Designing a Minibinder Against the UPF0102 Protein CO179_05015

The target is UPF0102 protein CO179_05015 from Katanobacteria, and the sequence used may be one domain of it. The site poses a mixed chemical problem. A helix, a neighboring strand and a loop together offer a broad tryptophan and some aliphatic surface, but these greasy patches are interrupted by arginines, histidines and threonines. A binder has to bury the greasy parts without leaving the charged and polar groups unsatisfied. All structures and all changes in binding here are computed, not measured.

Target sequence: MEDRMQVGAWGEHRATTYLVENGFTILARNWRFKNRHEIDIVATKDDELVAIEVKTHAYPQETMPFEQVTKSKSRQITQALEIFAKEHNAHNMPLRIDVISIIRHPFSLEYFKSADFTL

Starting minibinder sequence: MLSLKEQLKNISKKGMEEVAKEIKEKYPFVEVEPSFTPLQDGTIIIGLFVFLGDEFLVNLEEVSPPNKSDEEIMKKIKEEAEKIIEEYLKNQ

The two are predicted to dock like this:
Amino acid sequence: MEDRMQVGAWGEHRATTYLVENGFTILARNWRFKNRHEIDIVATKDDELVAIEVKTHAYPQETMPFEQVTKSKSRQITQALEIFAKEHNAHNMPLRIDVISIIRHPFSLEYFKSADFTL
Amino acid sequence: MLSLKEQLKNISKKGMEEVAKEIKEKYPFVEVEPSFTPLQDGTIIIGLFVFLGDEFLVNLEEVSPPNKSDEEIMKKIKEEAEKIIEEYLKNQ
Repeated sequence: MEDRMQVGAWGEHRATTYLVENGFTILARNWRFKNRHEIDIVATKDDELVAIEVKTHAYPQETMPFEQVTKSKSRQITQALEIFAKEHNAHNMPLRIDVISIIRHPFSLEYFKSADFTL
Repeated sequence: MLSLKEQLKNISKKGMEEVAKEIKEKYPFVEVEPSFTPLQDGTIIIGLFVFLGDEFLVNLEEVSPPNKSDEEIMKKIKEEAEKIIEEYLKNQ
């Protein structure tokens, strides 16, 4: 339990480092609205508003599938991102959900652009 | 030419890199990763991760408000990290 929280926090650090190095502007981390909406990272690049879901594992899994959010999770994130956009004067920006998948040992990072079923 | 805001961000990033270097020099048996995340509104998330093998010894992040010096926050992080590492050493 403690290790899972520490690995997740580290993973978000590595994810935000990657995003900044790749030209993203970070708007928020661990954004929450009314305890019903939660986004790991909110960022912008190329006039798109992007929610980034960060998935971190300490070690490689036997299967390393394309990382995507479930249909229900995608809907929840989209709703959250629409609220974020309204509050931050970004309502006209295209919305996108991306996934960053990180393995700590050995370190690897994969970026999955537009990684959901409903967008 | 970098704006003043960008120059201050670069100084803070270098400051945390120096903190990480100082920790590694004092405690060569650990691995150290500094964290520096600037947000659009000028907030900076400043952090330090210290590992012993697969184990996290230190996992610290602090939020630095816009338009304020990060120096006190970096000093706080360094001192807290050293305290945690020294406590570990006392229990060996």

The 92-residue starting design meets the site with three strands and the loops beside them. On its first strand, Glu33 pairs with the target's Arg14 and hydrogen bonds to Trp10, Ser35 and Thr37 face the helix residues His13 and Thr16, and Leu39 covers Ile26. In the next loop, Gln40 forms a backbone-to-backbone hydrogen bond with Ile26. The second strand brings Ile45, Phe49 and Phe51, and the third brings Phe56, Asn59 and Glu61. Each design below carries one edit to the best design so far, called the incumbent, and replaces it only if it is a better predicted binder.

The first edit is Leu39Pro, near the end of the binder's first strand. Leu39 rests its aliphatic side chain against the target's Ile26. The edit is predicted to be severely damaging, and the starting design stays the incumbent. The model gives no reliable placement for this variant, so its contacts cannot be read. A likely reason is that proline lacks the backbone NH that strands normally use for hydrogen bonding.

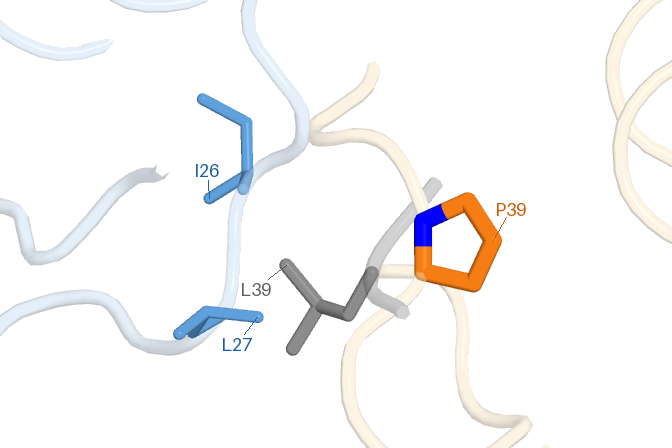
Close-up of Leu39Pro on the binder, laid onto the earlier design's pose, with the old side chain in gray, the new one in orange and the target's Ile26 and Leu27 in blue. Throughout, dashed lines are the polar contacts of just the one model drawn; the discussion ignores those that don't recur across predictions.

Glu61Arg moves to the third strand, where Glu61 forms a salt bridge with the target's Arg29. The edit reverses the charge at that spot. It is predicted to be tolerated, with binding about level, so the incumbent does not change. Arg61 now sits near Arg29, a pairing of like charges, but it also hydrogen bonds to the target's Asn30, while the binder's Thr37 picks up a hydrogen bond and packing with Arg29. These new contacts may offset the repulsion.

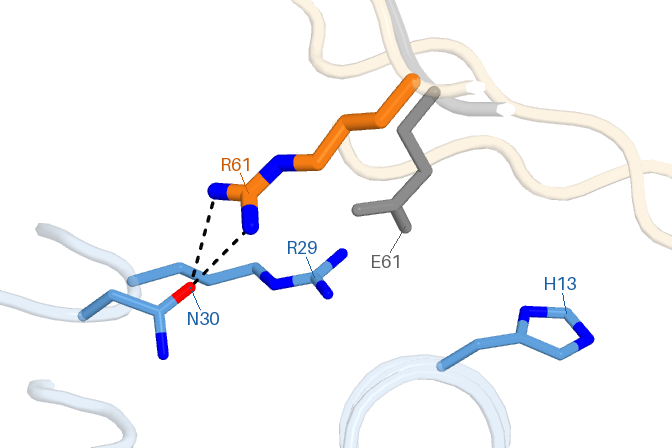
Close-up of Glu61Arg on the binder, with the target's His13, Arg29 and Asn30.

The same position is then cut back to a methyl group with Glu61Ala, which removes the acid that pairs with the target's Arg29 and puts nothing polar in its place. This design is a far poorer predicted binder, and the starting design remains the incumbent. Its pose is too uncertain to support a list of contacts. The loss of the negative charge opposite Arg29 is the simplest explanation, though an inferred one.

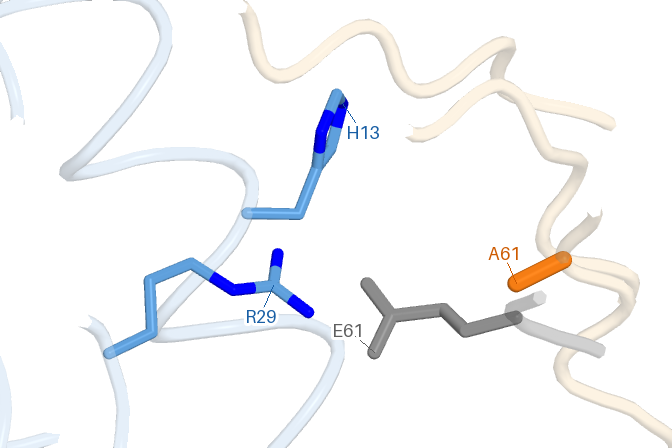
Close-up of Glu61Ala on the binder, with the target's His13 and Arg29.

Phe56Met is also on the third strand. Phe56 spreads its ring over the target's Gln6, Val7, Trp10 and Arg104, and methionine is greasy too, but flexible and not aromatic. Predicted binding is essentially unchanged, and the incumbent stays. Met56 keeps only the contact with Gln6. Elsewhere, the binder's Glu33 gains packing against Trp10, and Thr37 loses its hydrogen bond to Thr16. Keeping a greasy side chain here may be enough to hold binding level.

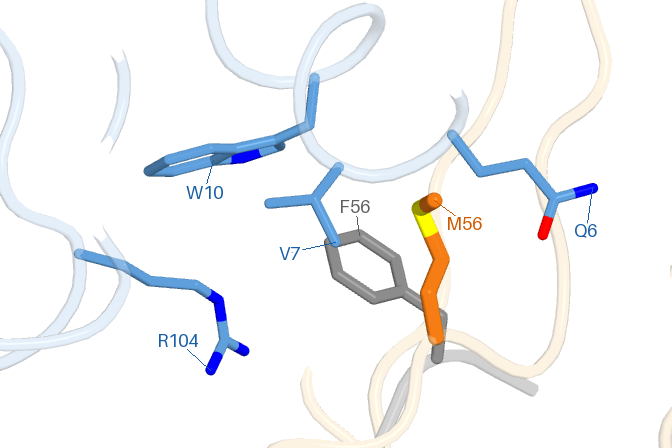
Close-up of Phe56Met on the binder, with the target's Gln6, Val7, Trp10 and Arg104.

In the loop between the second and third strands, Asp54 hydrogen bonds to the target's Tyr59 and His105 and lies against His105. Asp54Glu keeps the acid and lengthens its side chain by one carbon. The edit is predicted to be neutral, so it is not carried forward. Glu54 still hydrogen bonds to Tyr59 and touches both Tyr59 and His105, though the hydrogen bond to His105 is gone. The retained negative charge probably explains why so little changes.

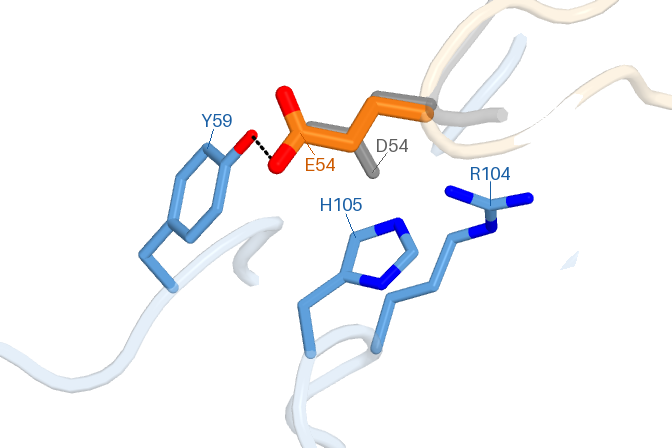
Close-up of Asp54Glu on the binder, with the target's Tyr59, Arg104 and His105.

Ile45Thr tests the second strand, where Ile45 lies along the side chain of the target's Arg29. Threonine has a similar branched shape but is smaller and more polar. The edit is predicted to impair binding, and the incumbent holds its place. Thr45 makes only slight contact with Arg29. The likely cost is the lost aliphatic surface.

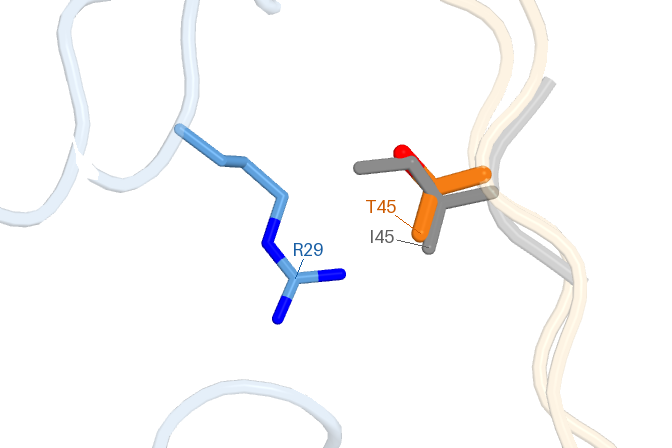
Close-up of Ile45Thr on the binder, with the target's Arg29.

Further along the second strand, Phe51 contacts the target's Trp10 and Arg104. Phe51Ile swaps the ring for a smaller aliphatic group. Binding is predicted to stay about the same, so the starting design is still the incumbent. Ile51 keeps Arg104 but gives up Trp10, which the binder's Glu33 now covers in part. Thr37 loses its hydrogen bond to Thr16, and Ile45 its packing against Arg29. Since isoleucine is also greasy, it may preserve enough of what phenylalanine supplies.

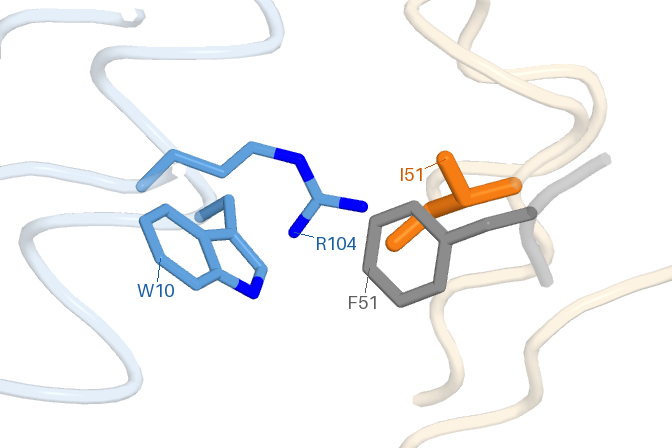
Close-up of Phe51Ile on the binder, with the target's Trp10 and Arg104.

Thr37His is in the middle of the first strand. Thr37 hydrogen bonds to the target's Thr16 and lies against it, making no other contact. Histidine is larger and aromatic, and can still hydrogen bond. This design is a better predicted binder and becomes the new incumbent. The side chain of His37 hydrogen bonds to both the side chain and the backbone of the target's His13, and it packs against His13, Thr16 and Thr17. Ser35 loses its own hydrogen bond to His13. The gain plausibly comes from the longer reach of a side chain that remains polar.

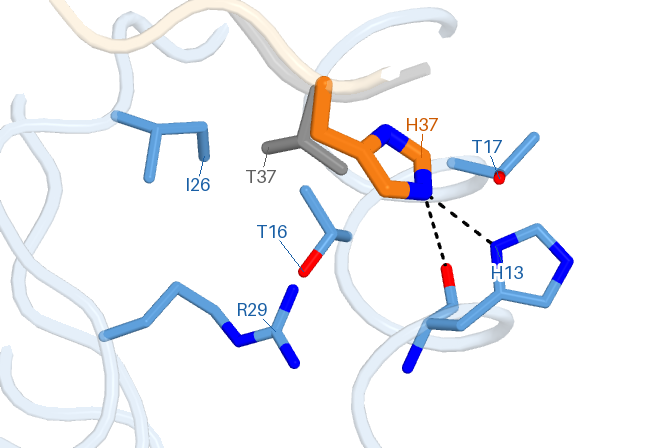
Close-up of Thr37His on the binder, with the target's His13, Thr16, Thr17, Ile26 and Arg29.

With His37 in place, Leu39Phe revisits the residue that covers the target's Ile26, this time adding a bulky ring. The prediction is strongly unfavorable, and the Thr37His design stays the incumbent. Phe39 actually touches more of the target, reaching Ala28 and Arg29 as well as Ile26. Around it, though, Ile45 loses Arg29, and His37 trades its packing on Thr17 for a hydrogen bond to that residue. The extra bulk may disturb its neighbors more than its new contacts repay.

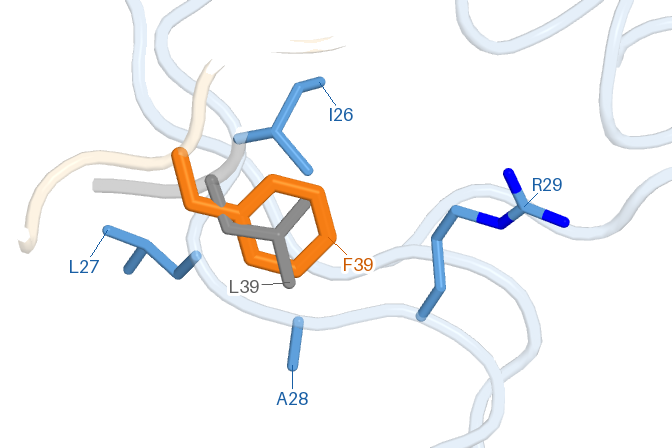
Close-up of Leu39Phe on the binder, with the target's Ile26, Leu27, Ala28 and Arg29.

Ser35Ile replaces a small polar residue on the first strand with a larger, purely aliphatic one. In the incumbent, Ser35 lies against the target's His13. The design is a poorer predicted binder and is not carried forward. Ile35 still touches His13, but His37 loses its side-chain hydrogen bond to His13 while gaining one to Thr17, and Phe49 moves off Ala9. A greasy side chain probably suits this polar spot less well.

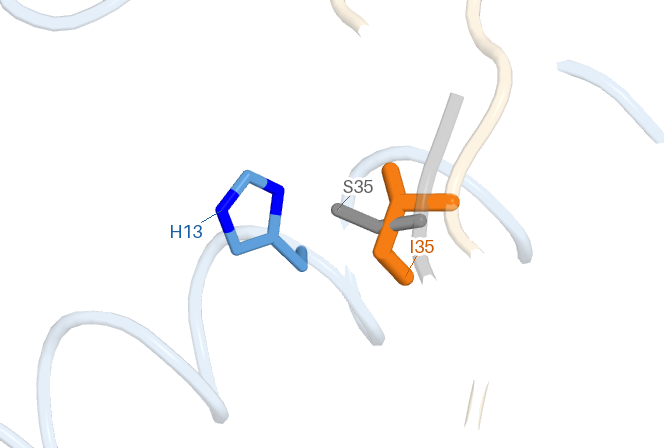
Close-up of Ser35Ile on the binder, with the target's His13.

Glu61Lys returns to the salt bridge with the target's Arg29, replacing the acid with a base. It is predicted to be severely damaging, and the incumbent is unchanged. No dependable pose emerges, so the new contacts are unknown. Placing a positive charge opposite an arginine is the probable problem.

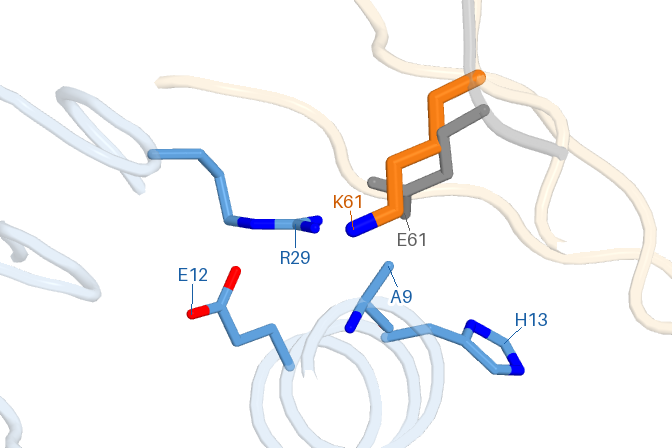
Close-up of Glu61Lys on the binder, laid onto the earlier design's pose, with the target's Ala9, Glu12, His13 and Arg29.

Glu61Arg comes up again, now alongside His37 rather than Thr37. Glu61 still pairs with Arg29 in this incumbent. In this setting the edit is predicted to impair binding greatly, and it is dropped. Arg61 again sits near Arg29, but this time without a hydrogen bond to Asn30. His37 gives up both hydrogen bonds to His13 and gains one to Thr17, Ser35 exchanges packing on His13 for a hydrogen bond, and Leu39 adds contact with Leu27. The uncompensated like charges may explain the difference from the earlier attempt, but two such different results leave some doubt.

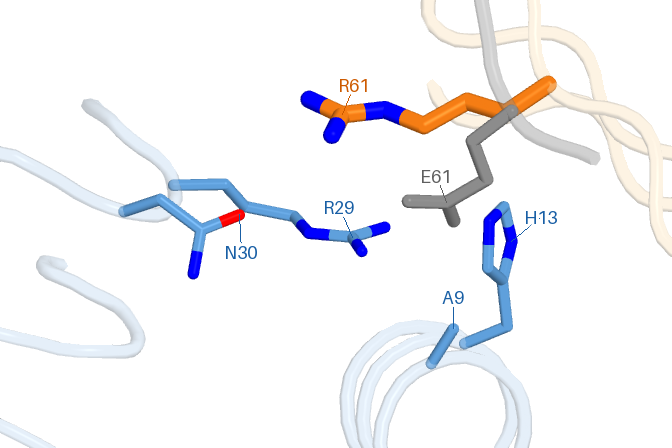
Close-up of Glu61Arg on the binder beside His37, with the target's Ala9, His13, Arg29 and Asn30.

Pro34Glu sits near the start of the first strand, where Pro34 only grazes the target's His13. The edit swaps a rigid, uncharged residue for a flexible acid. It is predicted to be advantageous, and the design carrying both His37 and Glu34 is the new incumbent. Glu34 itself makes no lasting contact with the target. Nearby, His37 shifts its hydrogen bonds from His13 to the side chain and backbone of Thr17, and Ser35 hydrogen bonds to His13 instead of packing against it. These contacts do not clearly explain the gain.

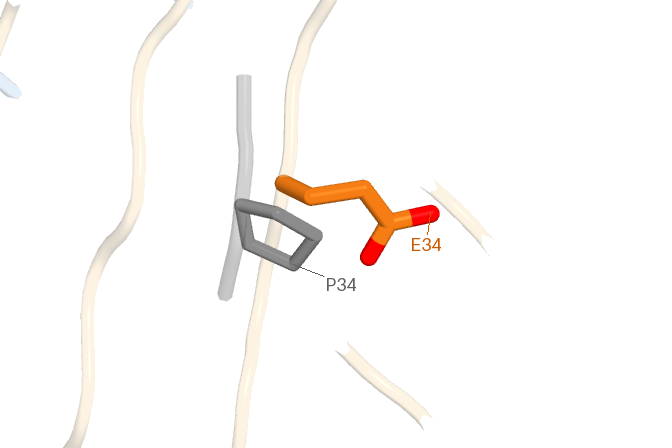
Close-up of Pro34Glu on the binder, with no target residue near enough to be drawn.

On the third strand, Asn59 packs against the target's Gln6, and its side chain hydrogen bonds to the Gln6 backbone. Asn59Thr offers a more compact side chain that keeps a hydrogen-bonding group. The result is a better predicted binder, so Thr59 joins His37 and Glu34 in the incumbent. Thr59 still packs against Gln6 and now hydrogen bonds to its side chain, while Phe49 gains contact with Ala9. Threonine is also generally more at home in a strand than asparagine, which may contribute.

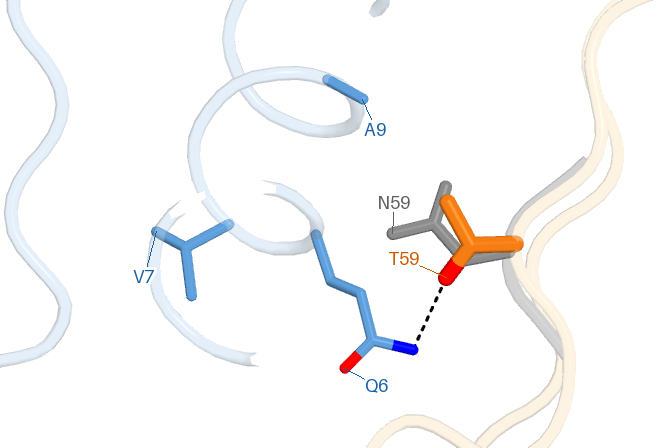
Close-up of Asn59Thr on the binder, with the target's Gln6, Val7 and Ala9.

Phe56Met is tried once more, in this changed background. Phe56 still covers the target's Gln6, Val7, Trp10 and Arg104. Again the edit is predicted to be tolerated without a gain, and the incumbent keeps Phe56. Met56 touches Glu2, Gln6, Val7 and Trp10, and its backbone hydrogen bonds to Gln6, but it leaves Arg104, and Asp54 loses a backbone hydrogen bond to that arginine. Gains and losses seem roughly to cancel.

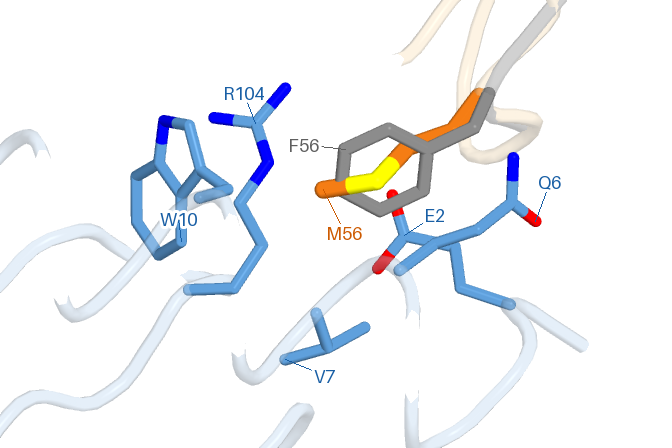
Close-up of Phe56Met on the binder beside Thr59, with the target's Glu2, Gln6, Val7, Trp10 and Arg104.

Phe51Leu revisits the second strand. In this incumbent, Phe51 lies against the target's Arg104 only. Substituting leucine leaves predicted binding about where it was, and the edit is not kept. Leu51 has little contact with Arg104, and Thr59 loses its hydrogen bond to Gln6. As with isoleucine earlier, a smaller greasy side chain appears to be acceptable, perhaps because this position contributes only modestly.

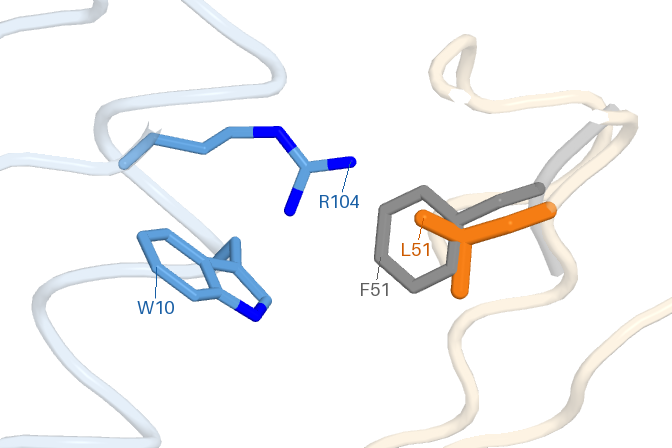
Close-up of Phe51Leu on the binder, with the target's Trp10 and Arg104.

Glu61Gln is the subtlest change at this position, since glutamine has nearly the shape of glutamate but no charge. Glu61 now hydrogen bonds to and packs against the target's His13, besides its salt bridge with Arg29. The edit is predicted to be severely damaging, and the incumbent stands. Gln61 keeps a hydrogen bond to Arg29 but loses His13. Ser35, Phe51 and Asp54 pick up contacts with His13, Trp10 and Tyr59 respectively, without rescuing the design. The missing negative charge is the likeliest cause.

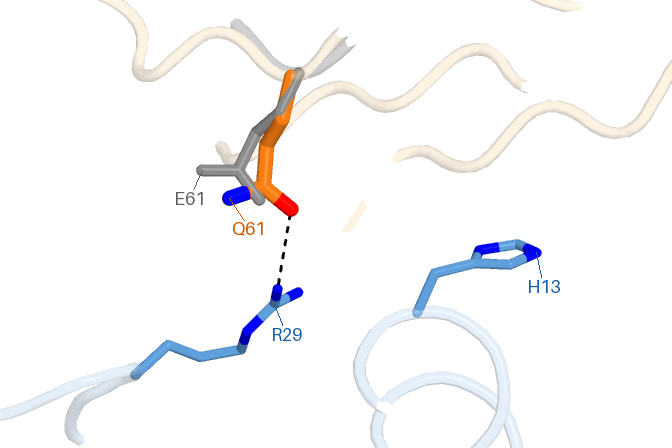
Close-up of Glu61Gln on the binder, with the target's His13 and Arg29.

Phe56Lys puts a charged, flexible chain where an aromatic ring covers the target's Gln6, Val7, Trp10 and Arg104. Predicted binding falls sharply, and Phe56 is retained. The whole pose shifts. Lys56 touches only Gln6, Asp54 loses its contacts with Arg104 and His105, and His37 loses its hydrogen bond to the Thr17 backbone. New contacts form elsewhere, including a salt bridge from the binder's Glu31 to Arg104. A positive charge in a greasy patch beside an arginine is a plausible reason for the drop.

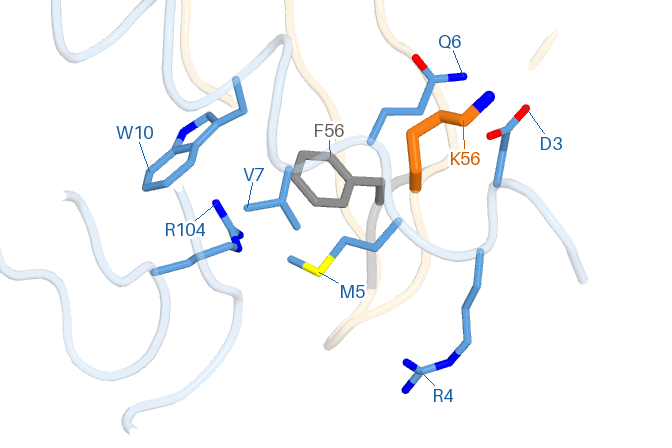
Close-up of Phe56Lys on the binder, with the target's Asp3, Arg4, Met5, Gln6, Val7, Trp10 and Arg104.

His37Thr restores the starting residue in the middle of the first strand. His37 packs against the target's His13, Thr16 and Thr17 and hydrogen bonds to the side chain and backbone of Thr17. The design is a poorer predicted binder, so His37 stays. Thr37 reaches only Thr16 and Ile26 and makes no hydrogen bond to the target. Ser35 regains packing on His13, but Thr59 loses its packing on Gln6. The shorter side chain probably cannot replace what histidine reaches.

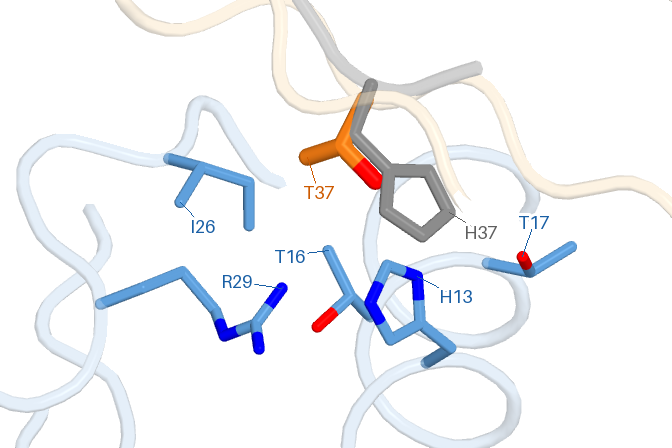
Close-up of His37Thr on the binder, with the target's His13, Thr16, Thr17, Ile26 and Arg29.

The best design overall is therefore the incumbent carrying Thr37His, Pro34Glu and Asn59Thr. It is predicted to bind far better than the starting design, with a confidently modelled interface.

Final minibinder sequence: MLSLKEQLKNISKKGMEEVAKEIKEKYPFVEVEESFHPLQDGTIIIGLFVFLGDEFLVTLEEVSPPNKSDEEIMKKIKEEAEKIIEEYLKNQ

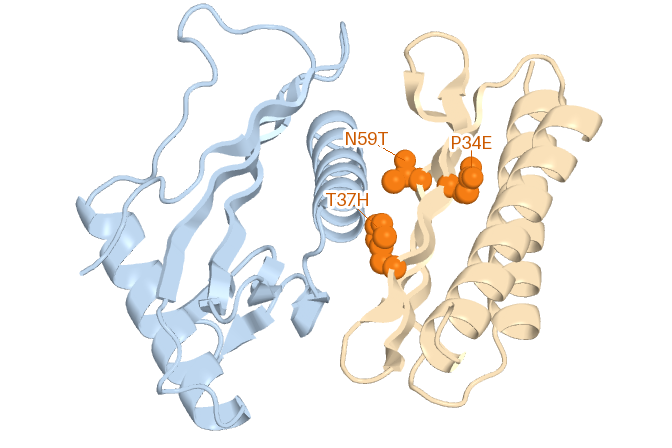
The whole final complex, with the target in pale blue, the binder in pale orange and the side chains that differ from the start as orange spheres.

What does this target want from a binder? The predictions favor, above all, an acid at position 61, facing the target's Arg29. Alanine, lysine and glutamine all fare much worse there, and arginine is level in one background but far worse in another, so basic or neutral residues are best avoided. Position 39 favors a mid-sized aliphatic residue such as leucine against Ile26, not proline or a bulky ring. Position 45 favors isoleucine along Arg29 over the more polar threonine.

At position 37, the predictions favor histidine over threonine in both directions of the swap, consistent with a larger polar side chain that reaches His13, Thr16 and Thr17. Next to it, position 35 does better with small, polar serine than with isoleucine. Position 59 favors threonine against Gln6.

Positions 51 and 56 ask for greasy side chains but are less particular about shape. Isoleucine or leucine can stand in for phenylalanine at 51, and methionine at 56, with little predicted change, whereas lysine at 56 is strongly disfavored. At position 54, aspartate and glutamate are about equal, though no residue without a negative charge is tested. Glutamate is favored over proline at position 34, for reasons the contacts leave open. Glu33, Gln40 and Phe49 also make steady contacts in the model, but none of them is varied here, so how much each one matters remains unknown.